Designing a minibinder for a DUF4926 protein

The starting design is a 66-residue helical minibinder that lays its first and fourth helices across the strands and loops of its target, a DUF4926 domain-containing protein from Methylobacterium.

Target: MSFETMHTLRRDPEVTPLFPELSVVVTLCDTVTDDGLSVAAGSRGTIVEVYAGGEAYEVEFARPVIGNATIRAEALKAA

Starting design: NDAMLRIVIEMRRFIRELLKLSPAERRAVPAEPYLEPFKTMSDAELRASLERAANIHMALIDAKQQ

The two are predicted to dock like this:
């Protein structure tokens, strides 16, 4: 089974992202905000943008730090 | 509710951007009417508004998860 065959059997990956905008997520890995602030794994944030059909997301954090980061889907789970 | 969460997040992001600018630069930033009052606030007022918005953000996501 080729990669192309597996790809054509899937629904369009851009139709339903894993985490919709304004949903609450939890980080699975430490990350760094665009302003250089550290966000520890286990932090809650809000999805504010969906990139590449859900491969990555812009996540907004309020506590303990205020900031945003681009985080891959694999490093997030639903809160 | 989602409308309030979006407003609070946009307000917080706008305030953070203003804090990177001089007072003169802030006045030139195009903004929707509800954001215009922030453009003339002092740095201290902007930071206080950031803290209030962060608290509201956390309260809203706590409510969404119930």
């Amino acid at each position: 089974m080729s990669f192309e065959t597996m790809h054509t059997l899937r629904r369009d990956p851009e139709v339903t992202p894993l985490f919709p905008e304004l949903s609450v997520v939890v980080t699975l890995c430490d990350t760094v905000t665009d302003d250089g602030l550290s966000v520890a794994a286990g932090s809650r944030g809000t999805i504010v943008e969906v990139y590449a059909g859900g491969e990555a997301y812009e996540v907004e954090f309020a506590r303990p730090v205020i900031g945003n980061a681009t985080i891959r889907a694999e490093a997030l789970k639903a809160a | 509710n989602d409308a309030m969460l979006r407003i609070v997040i946009e307000m917080r992001r706008f305030i953070r951007e203003l804090l990177k600018l001089s007072p003169a630069e802030r006045r030139a930033v195009p903004a929707e009417p509800y954001l215009e009052p922030f453009k003339t606030m002092s740095d201290a007022e902007l930071r206080a508004s950031l803290e209030r918005a962060a608290n509201i953000h956390m309260a809203l996501i706590d409510a969404k998860q119930q």

In the middle, binder Ile9, His57 and Ile61 cover a patch including target Val24, Thr46 and Glu60. Around them, binder Arg6, Lys20, Glu51 and Asp62 pair with target Glu21, Asp35, Arg63 and Arg44, respectively.

All structures and changes in binding here are computed, not measured. Each mutant is compared with its parent, the best design so far. Residues belong to the binder unless marked as the target's.

Problem. Does binding get worse or better with D62P and K64M?

Solution. Much worse, most likely. The parent's Asp62 pairs with target Arg44, and Lys64 hydrogen-bonds to the backbone of target Leu22. The mutant cannot be placed reliably. Proline may distort helix 4, though neither mutation is tested alone.

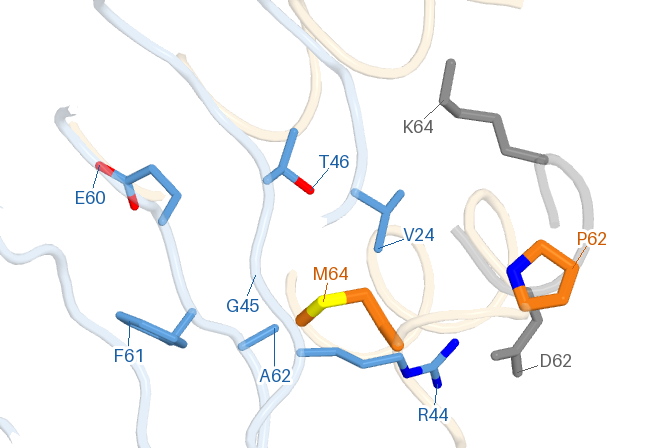
D62P and K64M overlaid on the parent's pose near target Val24 and Arg44, with old side chains gray, new ones orange and target residues blue. The close-ups each come from a single predicted structure, whose polar contacts are dashed; the description keeps to bonds found in a majority of the models.

Problem. Do A24E and A54G compromise recognition of the target?

Solution. Yes, predicted recognition suffers. Position 24, in helix 2, has no lasting target contact either way. Glycine gives up most of Ala54's packing against target Ala62 and Ile66, while Glu51 and Lys64 lose their polar contacts. Its flexibility may loosen helix 4.

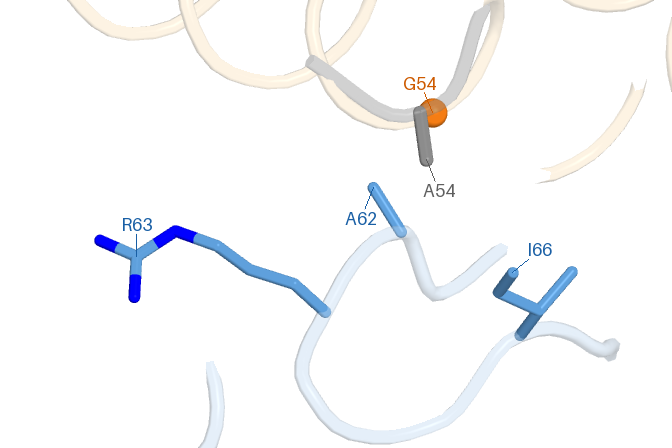
A54G beside target Ala62, Arg63 and Ile66.

Problem. In which direction does I61V push binding?

Solution. Sharply downward, by prediction. Ile61 rests against target Val24 and Arg44, and with valine no dependable arrangement emerges. One carbon shorter, valine may underfill the space.

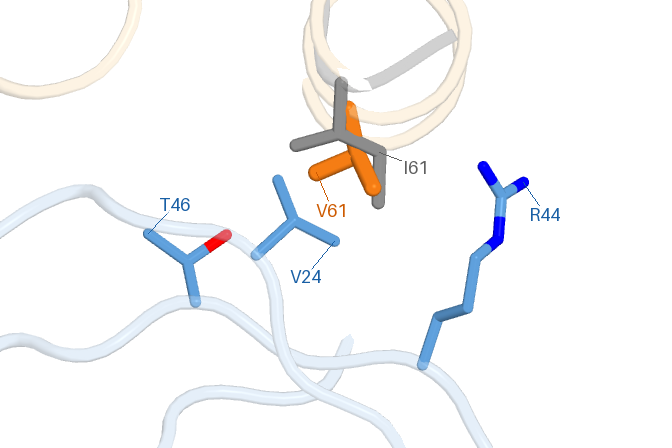
I61V overlaid on the parent's pose near target Val24, Arg44 and Thr46.

Problem. Would I61S disrupt binding?

Solution. Yes, severe disruption is expected, and the placement is again uncertain. Small, polar serine presumably cannot replace isoleucine's packing. Both mutants suggest that this site needs nonpolar bulk.

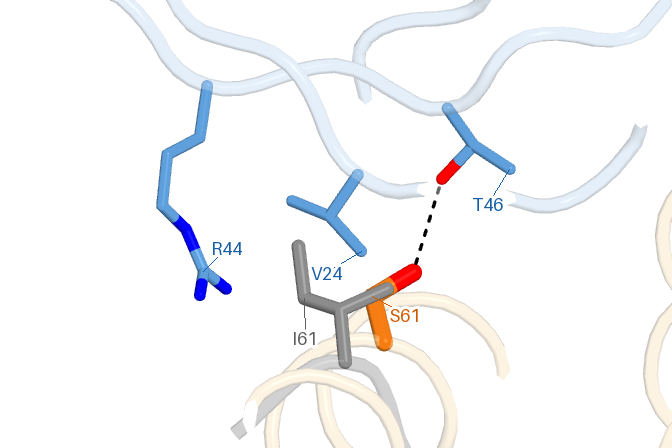
I61S beside target Val24, Arg44 and Thr46.

Problem. Could you tell me whether H57Y with M58E improves affinity?

Solution. Yes, predicted affinity improves, and this mutant becomes the parent. Tyr57 keeps histidine's hydrogen bond to target Thr46, adds bonds to the backbone of target Thr46 and Glu60, and extends its packing to target Phe61. Glu58 lies against target Ala62 and Arg63 as methionine does, but also bonds to that arginine's backbone. Elsewhere, Arg13 engages target Asn68, Ala54 loses its packing, and Lys64 trades target Leu22 for Val24. Tyrosine's longer reach and hydroxyl seem suited to these strands, but either mutation could supply the gain.

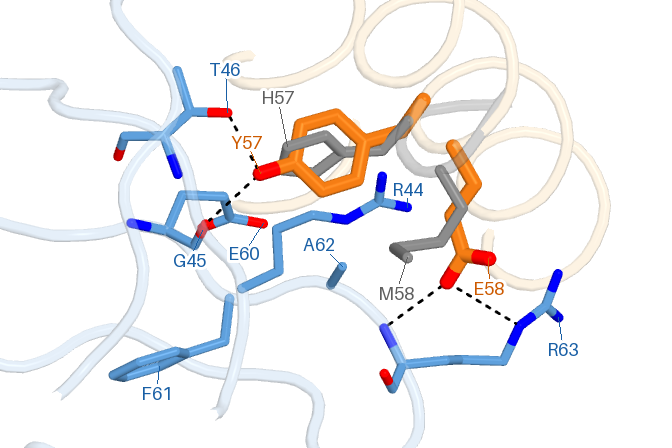
H57Y and M58E among target Thr46, Glu60, Phe61, Ala62 and Arg63.

Problem. Is binding worse or better with R13L?

Solution. Far worse, the prediction says. Arg13, in helix 1, touches and hydrogen-bonds to target Asn68, while the mutant finds no convincing fit. Leucine probably lacks the necessary reach and polarity.

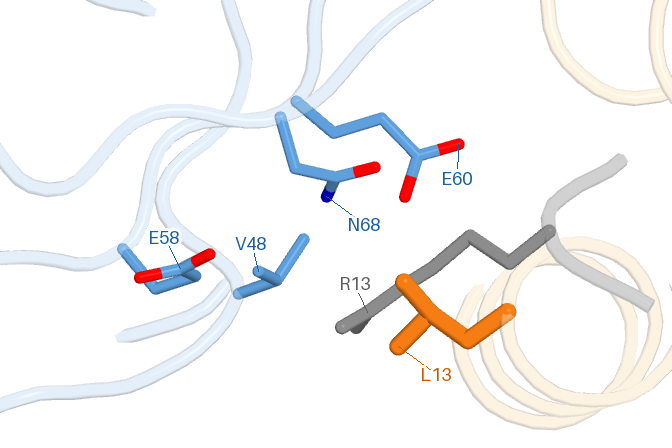
R13L near target Val48, Glu60 and Asn68.

Problem. Do R6K and A54R compromise recognition?

Solution. Yes, modelled recognition is badly compromised, with no trustworthy pose. Arg6 pairs with target Glu21 and leans on target Leu22, while Ala54 only grazes target Arg63. Lysine may fall short, or the new arginine may crowd the loop; the effects cannot be separated.

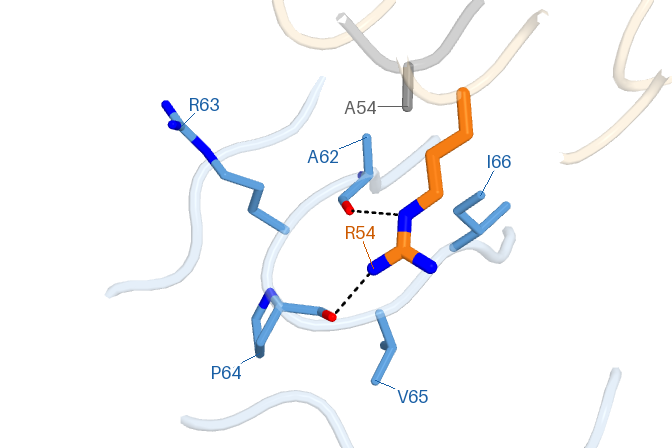
A54R beside target Ala62, Arg63 and Ile66.

Problem. Which way does E58M push binding?

Solution. Steeply downward, as computed. Methionine still touches target Arg63 but loses glutamate's bond to its backbone and the packing against target Ala62. New contacts from Arg12 and Lys64 apparently do not compensate, so Glu58 seems valuable in this parent.

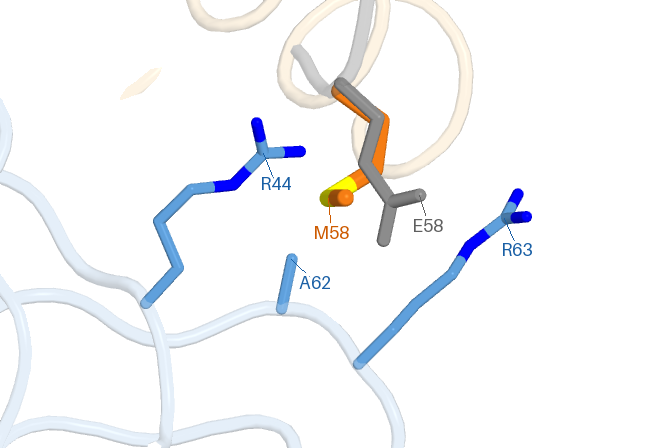
E58M beside target Arg44, Ala62 and Arg63.

Problem. Would E51W with Y57S disrupt binding?

Solution. Yes, predicted binding is heavily disrupted. Trp51 touches target Ile66 but gives up the salt bridge to target Arg63. Ser57 keeps none of tyrosine's contacts, and Ile9 and Arg13 lose some of theirs. Emptying the middle of the interface is a plausible cause, alongside the lost charge.

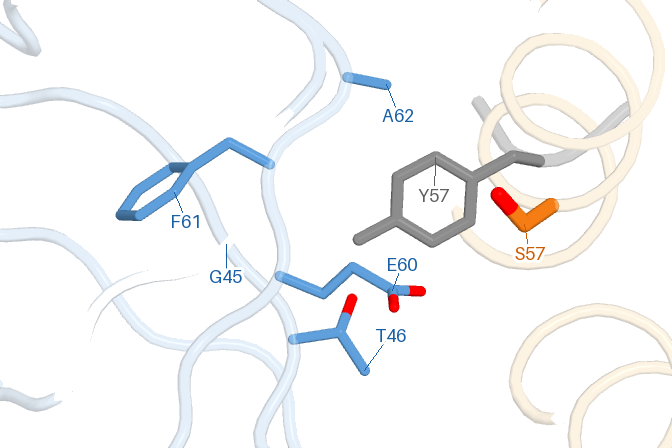
Y57S beside target Thr46, Glu60, Phe61 and Ala62.

Problem. Could you say whether R16K improves affinity?

Solution. No, computed affinity drops greatly. From helix 1, Arg16 pairs with target Glu60, lies along target Ile66 and Gly67, and bonds to target Asn68. Lysine keeps only that last contact and turns toward target Asp35, while Arg13 and Glu58 lose hydrogen bonds. Arginine's broad tip seems to matter beyond its charge.

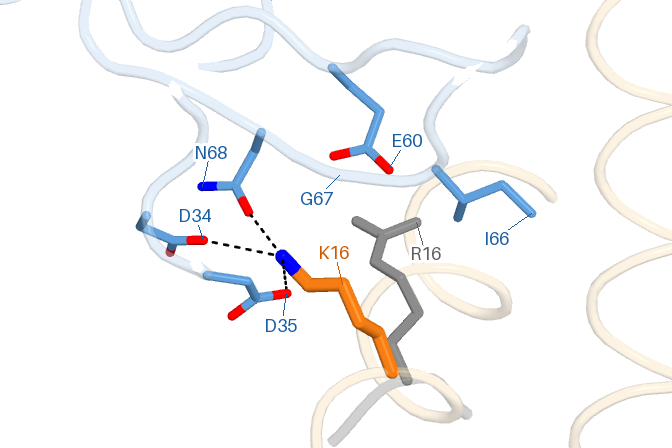
R16K among target Asp35, Glu60, Ile66 and Asn68.

Problem. Does binding get worse or better with D62E?

Solution. Much worse, in the prediction. The salt bridge to target Arg44 survives, but Gln65 loses its bond to that arginine and Arg13 leaves target Asn68. The extra length may disturb neighbors, though the contacts hardly explain so large a loss.

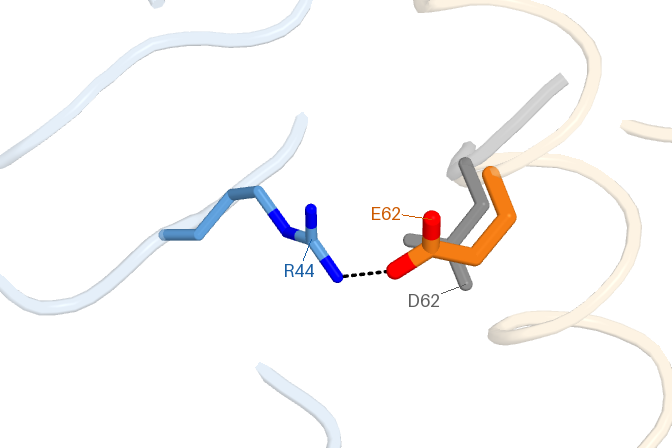
D62E beside target Arg44.

Problem. Do R13T and N55A compromise recognition?

Solution. Yes, a large loss is predicted, and the binder's position becomes uncertain. In the parent, Arg13 bonds to target Asn68 and Asn55 to target Arg63. Shortening both may remove a tether from each contacting helix.

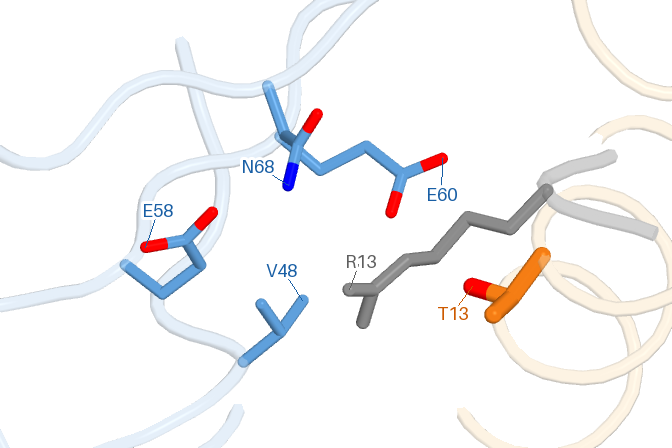
R13T near target Val48, Glu60 and Asn68.

Problem. In which direction does R12M push binding?

Solution. Upward, by prediction, and the mutation is carried forward. Arg12 pairs with target Glu60 and bonds to the backbone of target Phe61; methionine instead settles against target Ala62. Ala54 regains target Ile66, although Arg13 and Glu58 lose their hydrogen bonds. With Arg16 already pairing with target Glu60, nonpolar packing may be worth more here than another positive charge.

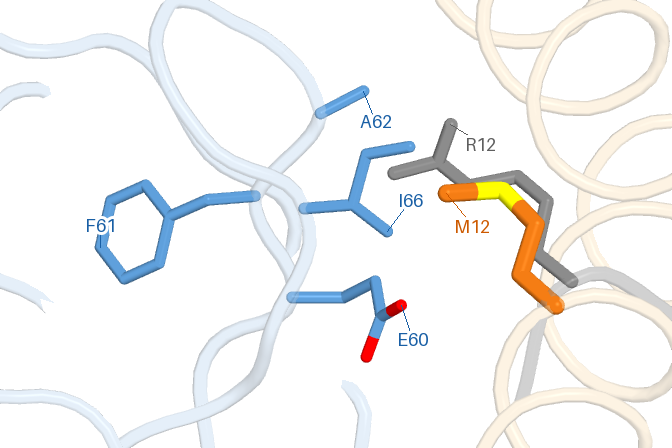
R12M beside target Glu60, Phe61, Ala62 and Ile66.

Problem. Would R16M with L50F disrupt binding?

Solution. Yes, modelled binding falls a long way. Both new side chains still touch target Ile66, but Met16 cannot make arginine's polar contacts, and Tyr57 loses its backbone bonds. Arg13 takes over the pairing with target Glu60, apparently without making up the loss. This fits a need for Arg16, though Phe50 may contribute.

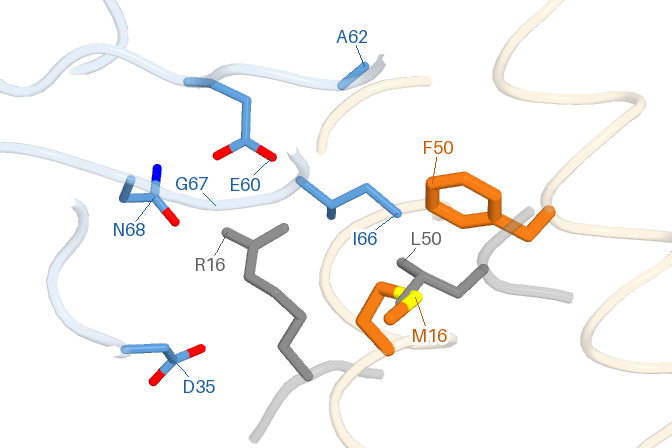
R16M and L50F near target Glu60, Ile66 and Asn68.

Problem. Could you tell me whether N55D with E58M improves affinity?

Solution. Yes, predicted affinity improves, and both mutations join the parent. Asp55 turns a hydrogen bond with target Arg63 into a salt bridge, and Glu51 regains a backbone hydrogen bond with that arginine. Met58 keeps the packing against target Ala62 and Arg63 but gives up the salt bridge Glu58 now makes to target Arg44. Why is E58M tolerated this time? Perhaps because glutamate's backbone bond is already gone, or because Asp55 supplies negative charge nearby.

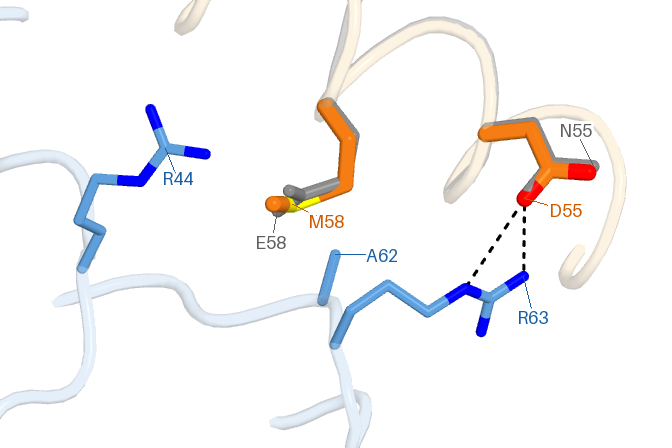
N55D and E58M beside target Arg44, Ala62 and Arg63.

Problem. Is binding worse or better with L50W and D55K?

Solution. Far worse, as modelled. Lys55 loses the salt bridge to target Arg63, which probably repels it and now pairs with Asp62. Trp50 still touches target Ile66, but Met12, Arg13 and Arg16 lose packing, perhaps because its bulk displaces helix 1.

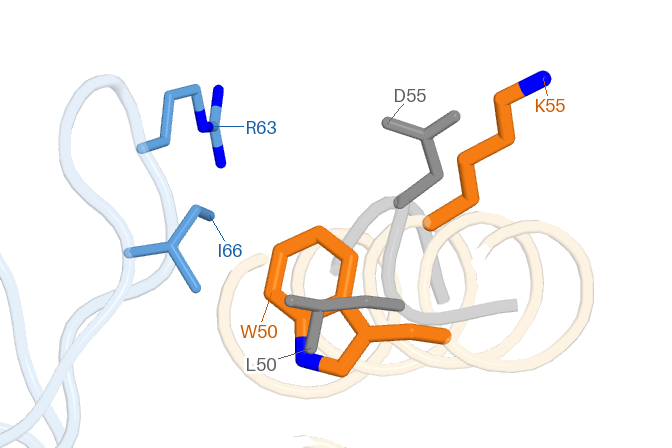
L50W and D55K beside target Arg63 and Ile66.

Problem. Do D62N and K64T compromise recognition?

Solution. Yes, recognition is expected to weaken. Neutral Asn62 reduces the salt bridge with target Arg44 to a hydrogen bond, and Gln65 loses its own bond there. Shorter Thr64 no longer reaches target Val24. Either change could loosen this end of helix 4.

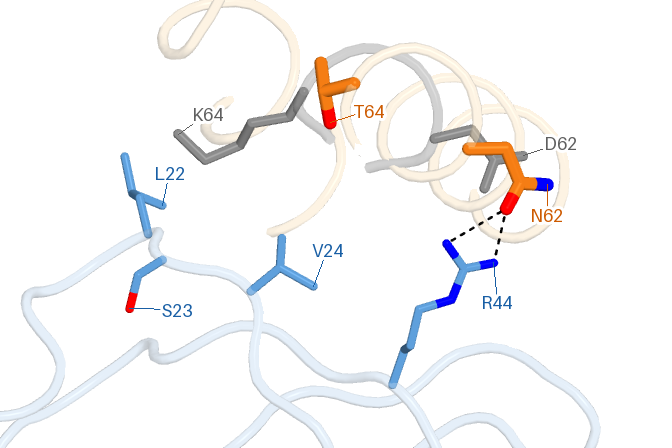
D62N and K64T near target Leu22, Val24 and Arg44.

Problem. Which way do R13A and E51Q push binding?

Solution. Downward, by prediction. Ala13 loses arginine's packing against target Glu60, and Met12 shifts there from target Ala62. Gln51 gives up the bonds with target Arg63 and merely brushes target Ile66. Lost reach and lost charge may both count.

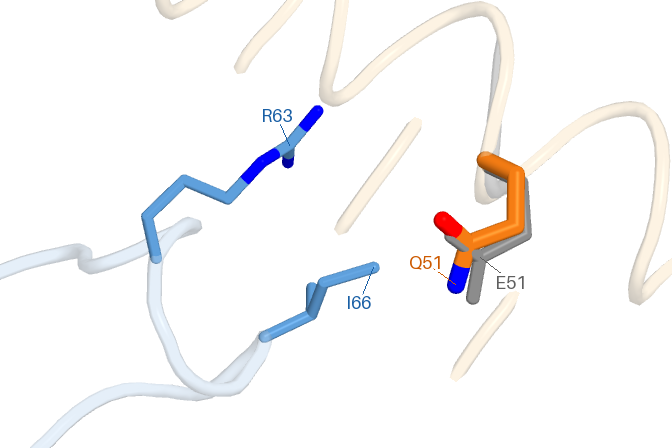
E51Q near target Arg63 and Ile66.

The best design carries R12M, N55D and H57Y, with position 58 back at methionine. It is predicted to bind far better than the start, through a confidently modelled interface.

Final design: NDAMLRIVIEMMRFIRELLKLSPAERRAVPAEPYLEPFKTMSDAELRASLERAADIYMALIDAKQQ

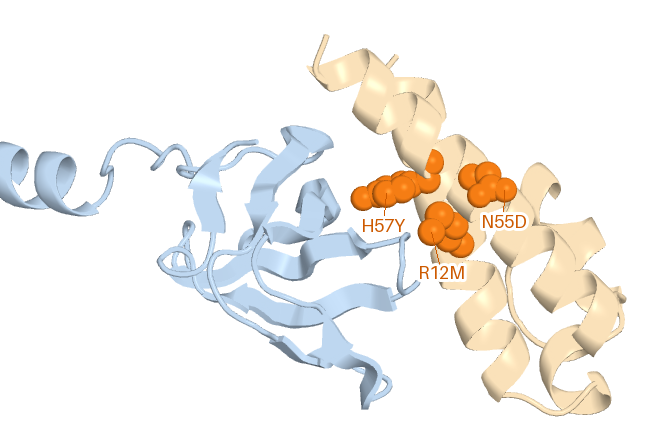
The final complex, with the target pale blue, the binder pale orange and the side chains changed by R12M, N55D and H57Y as orange spheres.

What, then, does this target want? In the middle, the predictions favor Tyr57 bonding to the backbone of target Thr46 and Glu60, surrounded by nonpolar Ile9, Met12 and Ile61. They favor arginine at position 16, spanning target Glu60 to Asn68, and a long polar side chain such as Arg13 nearby. Along helix 4 they favor acids, with Glu51 and Asp55 facing target Arg63 and Asp62 facing target Arg44. The choice between glutamate and methionine at position 58 appears to depend on its neighbors.

The predictions disfavor shrinking Ile61 and, on the weaker evidence of paired mutations, putting proline or glycine in helix 4, a large ring at position 50, or positive charge beside target Arg63. Even conservative swaps deserve caution, since I61V, R16K and D62E each bring a large predicted loss.